# Designing a minibinder for a HicB family antitoxin

Our target is a type II toxin-antitoxin system HicB family antitoxin from Thermodesulfobacteriota.

Target sequence: MYYPATFNPHEDGRYDITFVDFPGCVSQGKNLEDALYKAAEVLTLHISGMLADGDALPTPSTLEAARQADEAEALEEADPLPEGTLWQYVLAKPSTRKTKAESPVRLSISLKPSIIEKIDAIAEDMGLTRSGIINVATRDYIRRMGM

Starting binder sequence: MSREEREEIERLLDEVYARYARHLERFGEAPGARFMADHFREIVDELLEELDDPENGEDRIRFLRLTLRELRKLDRRWARGLRDDPRYRPYRRR

A model of the two together, with the target as the first chain:
């Protein structure tokens, strides 16, 4: 899936990355080669999140339409695009699915009642589901074990 | 980095965290909202590690302002989408 990305240069050679077709999809690369890599990574992540929510993907803008949208926003925000801003098609590769696009697998597990009560209390306080708390806690433990 | 630049960066980071917290409070069951909030948290955490770098304070402020503009667009999109789907209503209204 190809979508236009916007690459805004900085004086130190870094690039900010946005996508006109995906509000909120942002990243940054330390140079253009890194930025092209980061653009594919963040686009894949963003699309995976949209698909997990059941959202339809937008029709890709053309490079010209993306440029015009960015220029209109720059005018509206009184924040001119940097010289050297460029637009390029970026490929999303959701085939690596081990990133934030993972779909949950339904499992049956047994936990002590006292643990379930604590998990549910924390979930309510944080606005998360029981499964959400278990995933967060397990991910944190896995990180601590160097995996 | 100047004191004024550091204060502006800290103010912008506070606003980013406030929007992240709002996402989790309103949309904690929505997997996409959670994935996007985790992504923005990672971006912000990387920027926090760079706060003590004396170089490029202006560029950091510019990137944070761009990030906030994108987060405001995302908030509007998420609110519209979830309004039409009762499965993603916030849990605070128990």

Every structure and binding outcome here is a computed prediction, not a measurement.

## 1. F63Y and L66A

The F63Y/L66A mutant looks, in the prediction, like a worse binder than our baseline, the starting design. Binder Phe63 lies against target Asp16, Ser27 and Gln28, and binder Leu66 against target Asp16 and Thr18. With a hydroxyl added to one and the other shortened, the binder cannot be placed reliably, perhaps because that packing is disturbed.

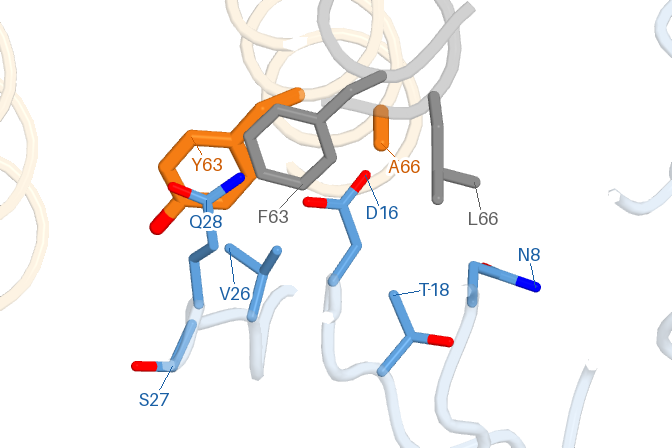
F63Y and L66A near target Asp16, Thr18, Ser27 and Gln28, with old side chains gray, new ones orange and target residues blue. Each close-up shows one of several predicted models, with close polar atoms joined by dashes; only those that persist from model to model count as bonds in the text.

## 2. E42D and W78F

For E42D with W78F, predicted affinity is similar, so the baseline stays. Neither acid at binder position 42 holds a steady target contact, and the binder's Trp78 only grazes target Asp53. The binder shifts and Phe78 makes no lasting contact, but there seems little to lose.

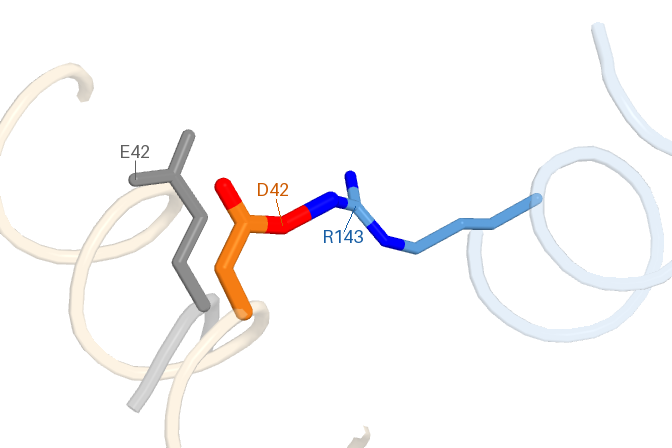
E42D, shown with target Arg143.

## 3. H39L and R77A

Carrying H39L and R77A, the binder is about unchanged in predicted binding, and we keep neither. Its His39 hydrogen-bonds to the target's Val26 backbone and rests against Val42 and Leu45, while its Arg77 brushes target Met50. Neither replacement holds a contact. The binder sits differently, and the contacts don't explain why it does as well.

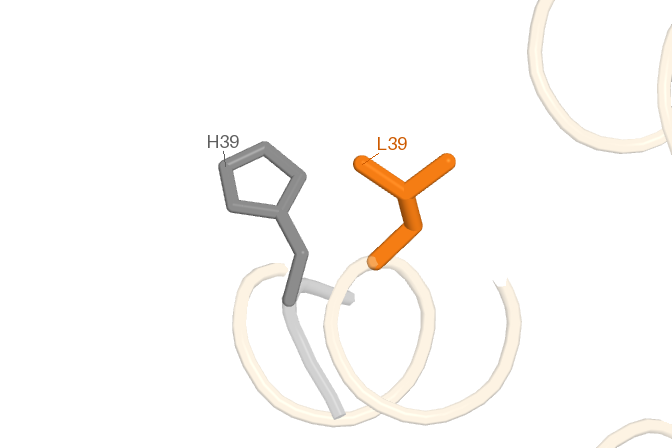
H39L, with the old binder laid onto the new pose.

## 4. F63L

The F63L mutant is one to drop: it is predicted to bind worse. It has no dependable placement, and here a single change is responsible. Leucine is still hydrophobic, so we can infer that the ring's size or flat shape matters against target Asp16, Ser27 and Gln28.

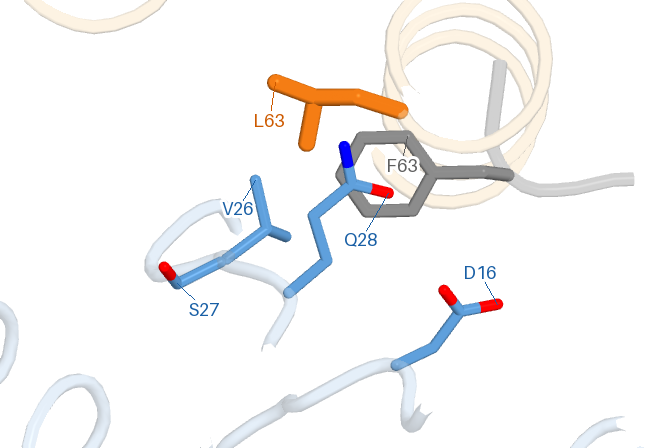
F63L beside target Asp16, Val26, Ser27 and Gln28.

## 5. I43M and F63I

From what the model says, I43M with F63I likely diminishes binding. Binder Ile43, which touches target Val26, becomes longer and more flexible, while a branched side chain replaces the binder's Phe63 ring. The resulting complex is uncertain. Losing the ring is a plausible cause, though methionine may contribute.

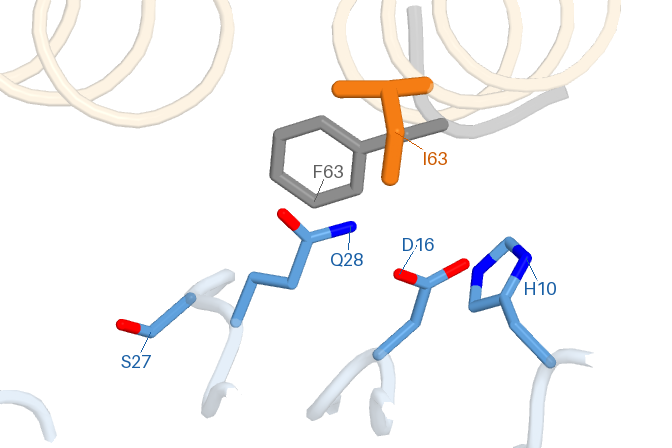
F63I near target His10, Asp16, Ser27 and Gln28.

## 6. F63D and R69E

Our calculations indicate that F63D with R69E strongly disfavors complex formation. In the baseline, binder Arg69 forms salt bridges with target Glu73 and Asp79. No trustworthy arrangement emerges for the mutant, but Glu69 would probably repel those acids, and Asp63 would trade ring packing for a negative charge beside target Asp16.

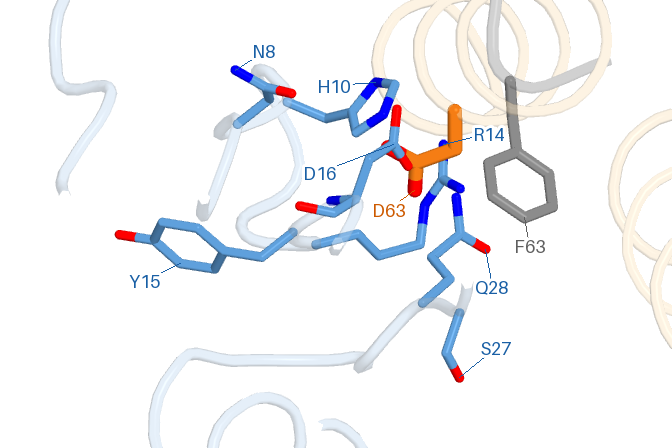
F63D near target Arg14, Asp16, Ser27 and Gln28.

## 7. R34M and F35Y

The R34M/F35Y mutant looks, as modelled, neither better nor worse than the baseline. Binder position 34 moves from target Leu128 to Arg139, and position 35 exchanges glancing contact with target Gly49 and Ala52 for packing against Leu45. The shifted binder also brings its Ala21 and Glu25 to target Leu128 and Thr129. So new contacts need not mean a gain.

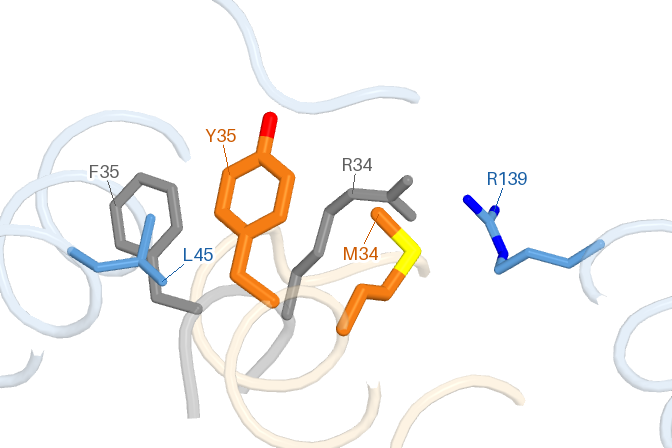
R34M and F35Y with target Leu45 and Arg139.

## 8. F35H and R60E

For F35H with R60E, computed affinity is lower. Binder Arg60 lies against target Arg14, so you might expect reversing its charge to help. Yet the mutant finds no convincing placement. Arginine's packing may be useful, or the more polar histidine may be unwelcome near target Gly49 and Ala52; we can't separate the two.

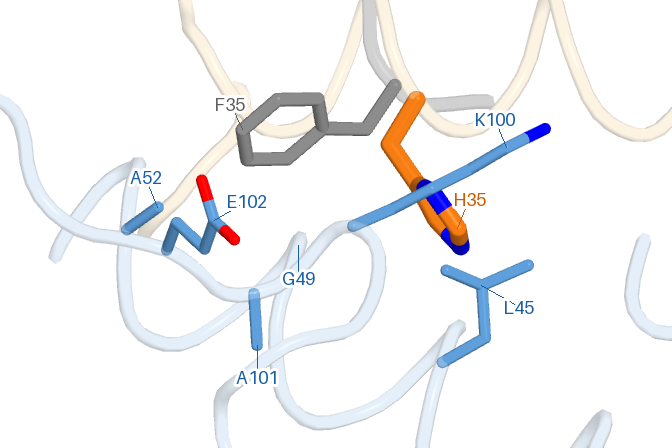
F35H near target Leu45, Gly49 and Ala52.

## 9. D59S and L66A

Carrying D59S and L66A, the binder is essentially unchanged in modelled binding. Its Ser59 gives up aspartate's salt bridge to target Arg14 and hydrogen bond to His10, but removes a like charge near target Asp12 and hydrogen-bonds to Gln28. Its Ala66 loses most of leucine's packing. Gains and losses may cancel as the binder shifts.

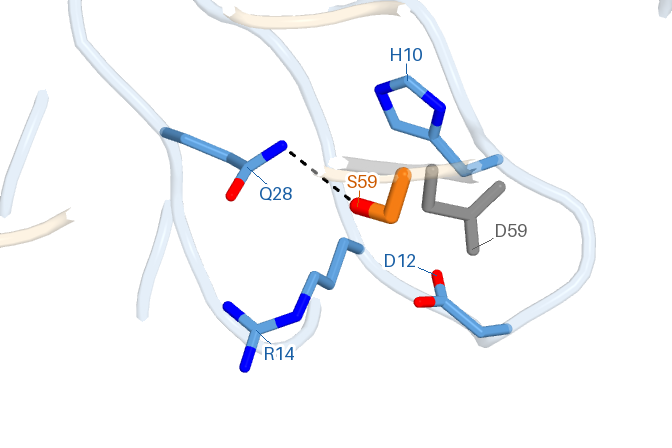
D59S among target His10, Asp12, Arg14 and Gln28.

## 10. R72L

We drop the R72L mutant, which is predicted to bind far worse and cannot be positioned with confidence. Binder Arg72 has no persistent target partner, so the contacts don't explain this one.

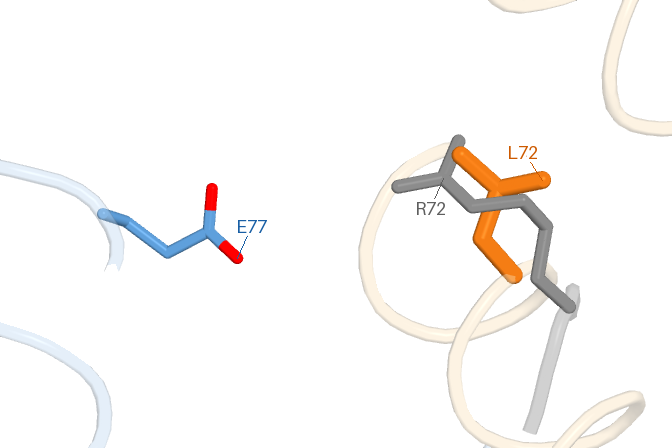
R72L, shown with target Glu77.

## 11. L47V and G81K

According to the model, L47V with G81K likely enhances binding, and both enter the baseline. Where glycine had no partner, binder Lys81 forms a salt bridge with target Asp55. That is an attractive explanation, since neither residue at binder position 47 steadily touches the target. But the changes come together, and the binder shifts, losing the hydrogen bond from its Arg62 to target His10.

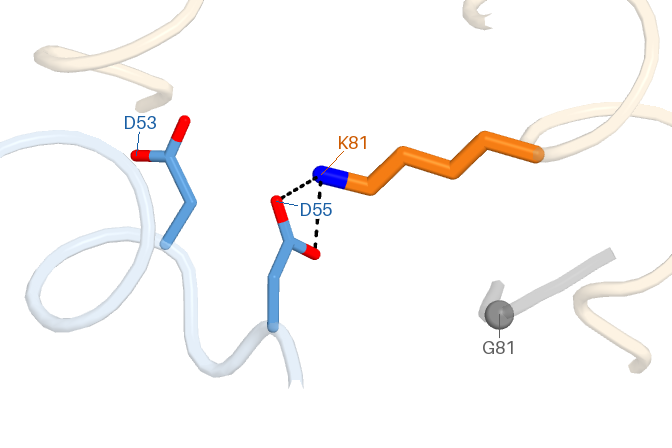
G81K beside target Asp53 and Asp55.

## 12. H39L

Our calculations indicate that H39L strongly disfavors complex formation on this baseline. Leucine cannot make histidine's hydrogen bond to the target's Val26 backbone, and the placement becomes uncertain. This particular arrangement may depend on that bond, whereas mutant 3, which tolerates its loss, sits differently.

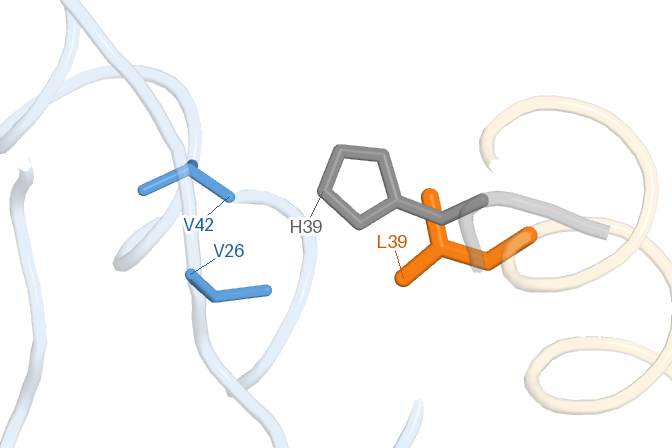
H39L near target Val26 and Val42.

## 13. F40M and D59T

For F40M with D59T, predicted affinity is far higher, and we carry both forward. Binder Met40 keeps contact with target Gly24 but not Val26. Binder Thr59 stays against target His10 without putting a negative charge beside Asp12.

Now notice the wider movement. The binder's Ile43 reaches target Ser27 and Val42, and its Val47 reaches target Gln28. Its Arg60 leaves target Arg14, and its His39 loses the backbone hydrogen bond. Less repulsion and new packing plausibly explain the gain, though neither change earns the credit alone.

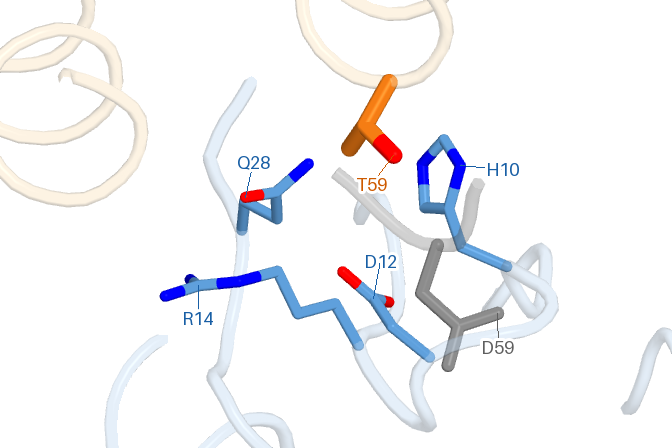
D59T among target His10, Asp12, Arg14 and Gln28.

## 14. H39L

Carrying H39L, the binder is now improved in predicted binding and becomes our baseline. Its His39 was only resting against target Leu45, leaving no hydrogen bond to sacrifice, and Leu39 meets both Leu45 and His46. Binder Met40 regains target Val26, while binder Lys81 and Tyr88 engage target Asp53. Leucine apparently suits this position once its job is packing.

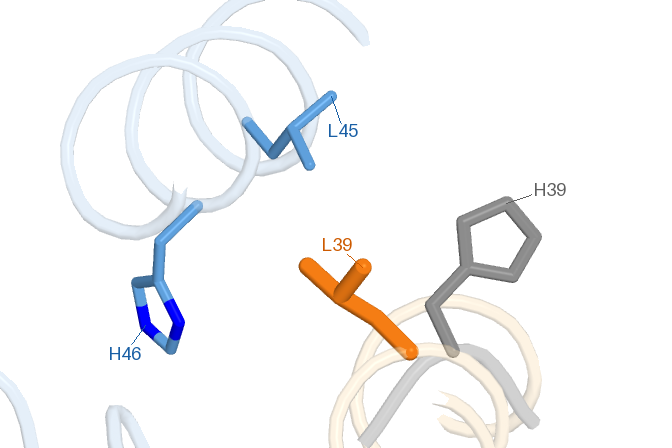
H39L beside target Leu45 and His46.

## 15. R41T

The R41T mutant is out, with far worse predicted binding. Binder Arg41 has no steady target contact, and threonine merely skims target Arg139. The cost may be indirect: the binder moves, separating its Met40 from target Val26 and breaking its Tyr88 hydrogen bond to target Asp53.

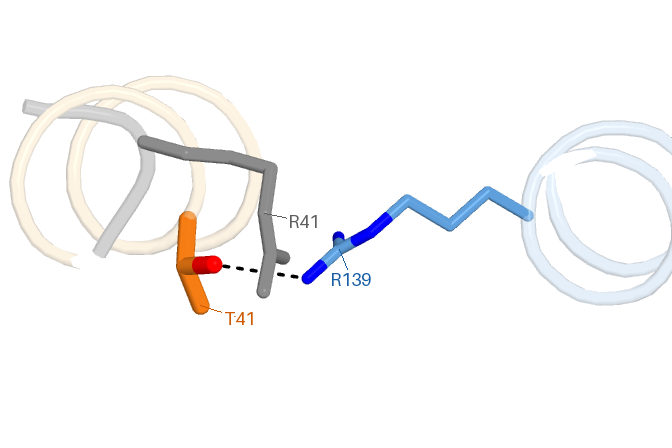
R41T, shown with target Arg139.

## 16. I43L and R62T

The model says I43L with R62T likely weakens binding. Binder Leu43 keeps target Val42 but loses Ser27. Binder Thr62 still touches target His10, but lacks arginine's contact with Pro82 and salt bridge to Asp79. Either the altered shape or the lost reach and charge could be responsible.

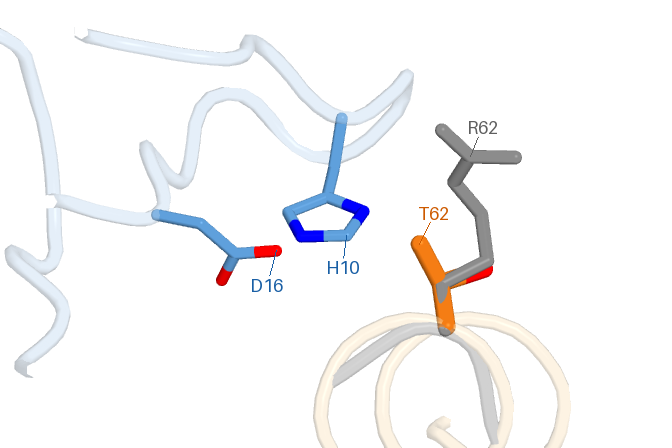
R62T near target His10 and Asp16.

## 17. E49D

Our calculations indicate that E49D is roughly neutral toward complex formation, so the baseline stands. Neither acid holds on to the target. Elsewhere, binder Arg62 gains a hydrogen bond to the target's Pro9 backbone, perhaps offset by binder Asp85 approaching target Asp55.

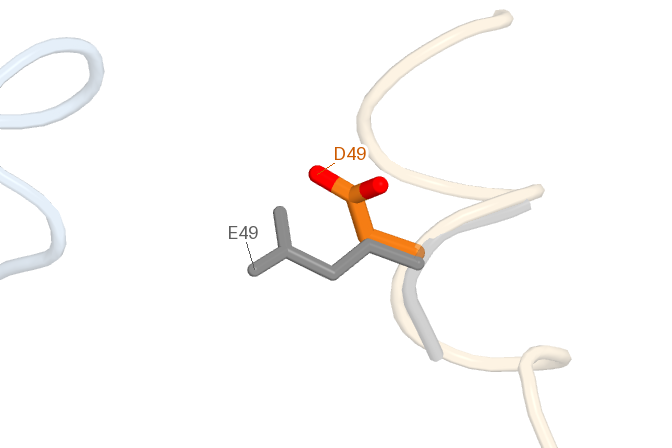
E49D, with the old binder laid onto the new pose.

## 18. E46G and K81Y

The E46G/K81Y mutant looks like a far worse binder in the prediction. Tyrosine loses Lys81's salt bridges to target Asp53 and Asp55, and the binder's Met36 and Met40 lose packing as it shifts. The missing charge is a likely cause, but glycine at binder position 46, though without a target partner, could also loosen its helix.

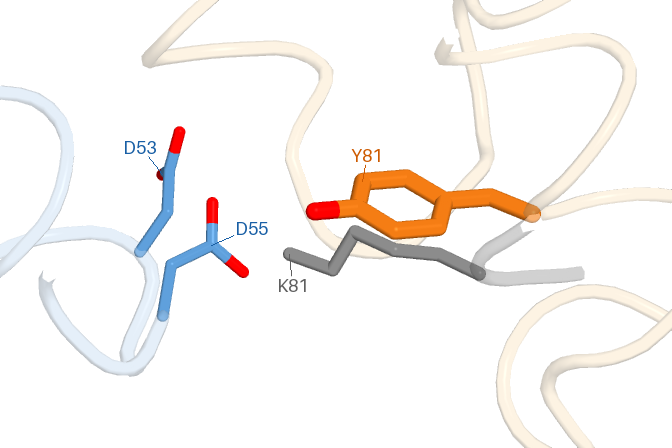
K81Y beside target Asp53 and Asp55.

## What this target wants

The best design is mutant 14, which carries H39L, F40M, L47V, D59T and G81K and is predicted to bind far better than the start.

Final binder sequence: MSREEREEIERLLDEVYARYARHLERFGEAPGARFMADLMREIVDEVLEELDDPENGETRIRFLRLTLRELRKLDRRWARKLRDDPRYRPYRRR

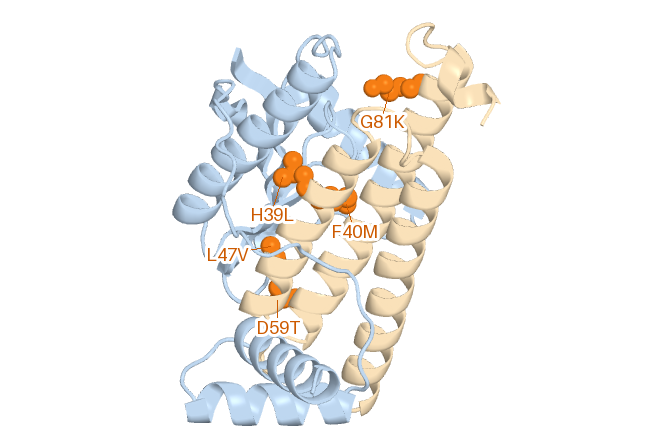
The final complex, with the target pale blue, the binder pale orange and side chains that differ from the start as orange spheres.

So what do the predictions favor? First, a hydrophobic face on the binder's second helix. Its Met36 and Leu39 cover the target helix around His46, its flexible Met40 meets target Gly24 and Val26, and its branched Ile43 and Val47 lie along target Ser27 and Gln28. Leucine at 39 is favored only after histidine's backbone hydrogen bond is already gone.

On the binder's third helix, they favor an uncharged threonine at 59, beside target Asp12, and phenylalanine at 63, against target Gln28. Long, positive side chains match the target's acids: binder Arg62, Arg69 and Lys73 face target Glu73 and Asp79, while binder Arg77 and Lys81 face the target's Asp53 and Asp55 patch. Several of these preferences rest on paired changes or on contacts alone.

The predictions argue against replacing binder Phe63 or removing those positive charges. They also favor keeping binder Arg41 and Arg72: a residue with no steady target contact is not necessarily free to change.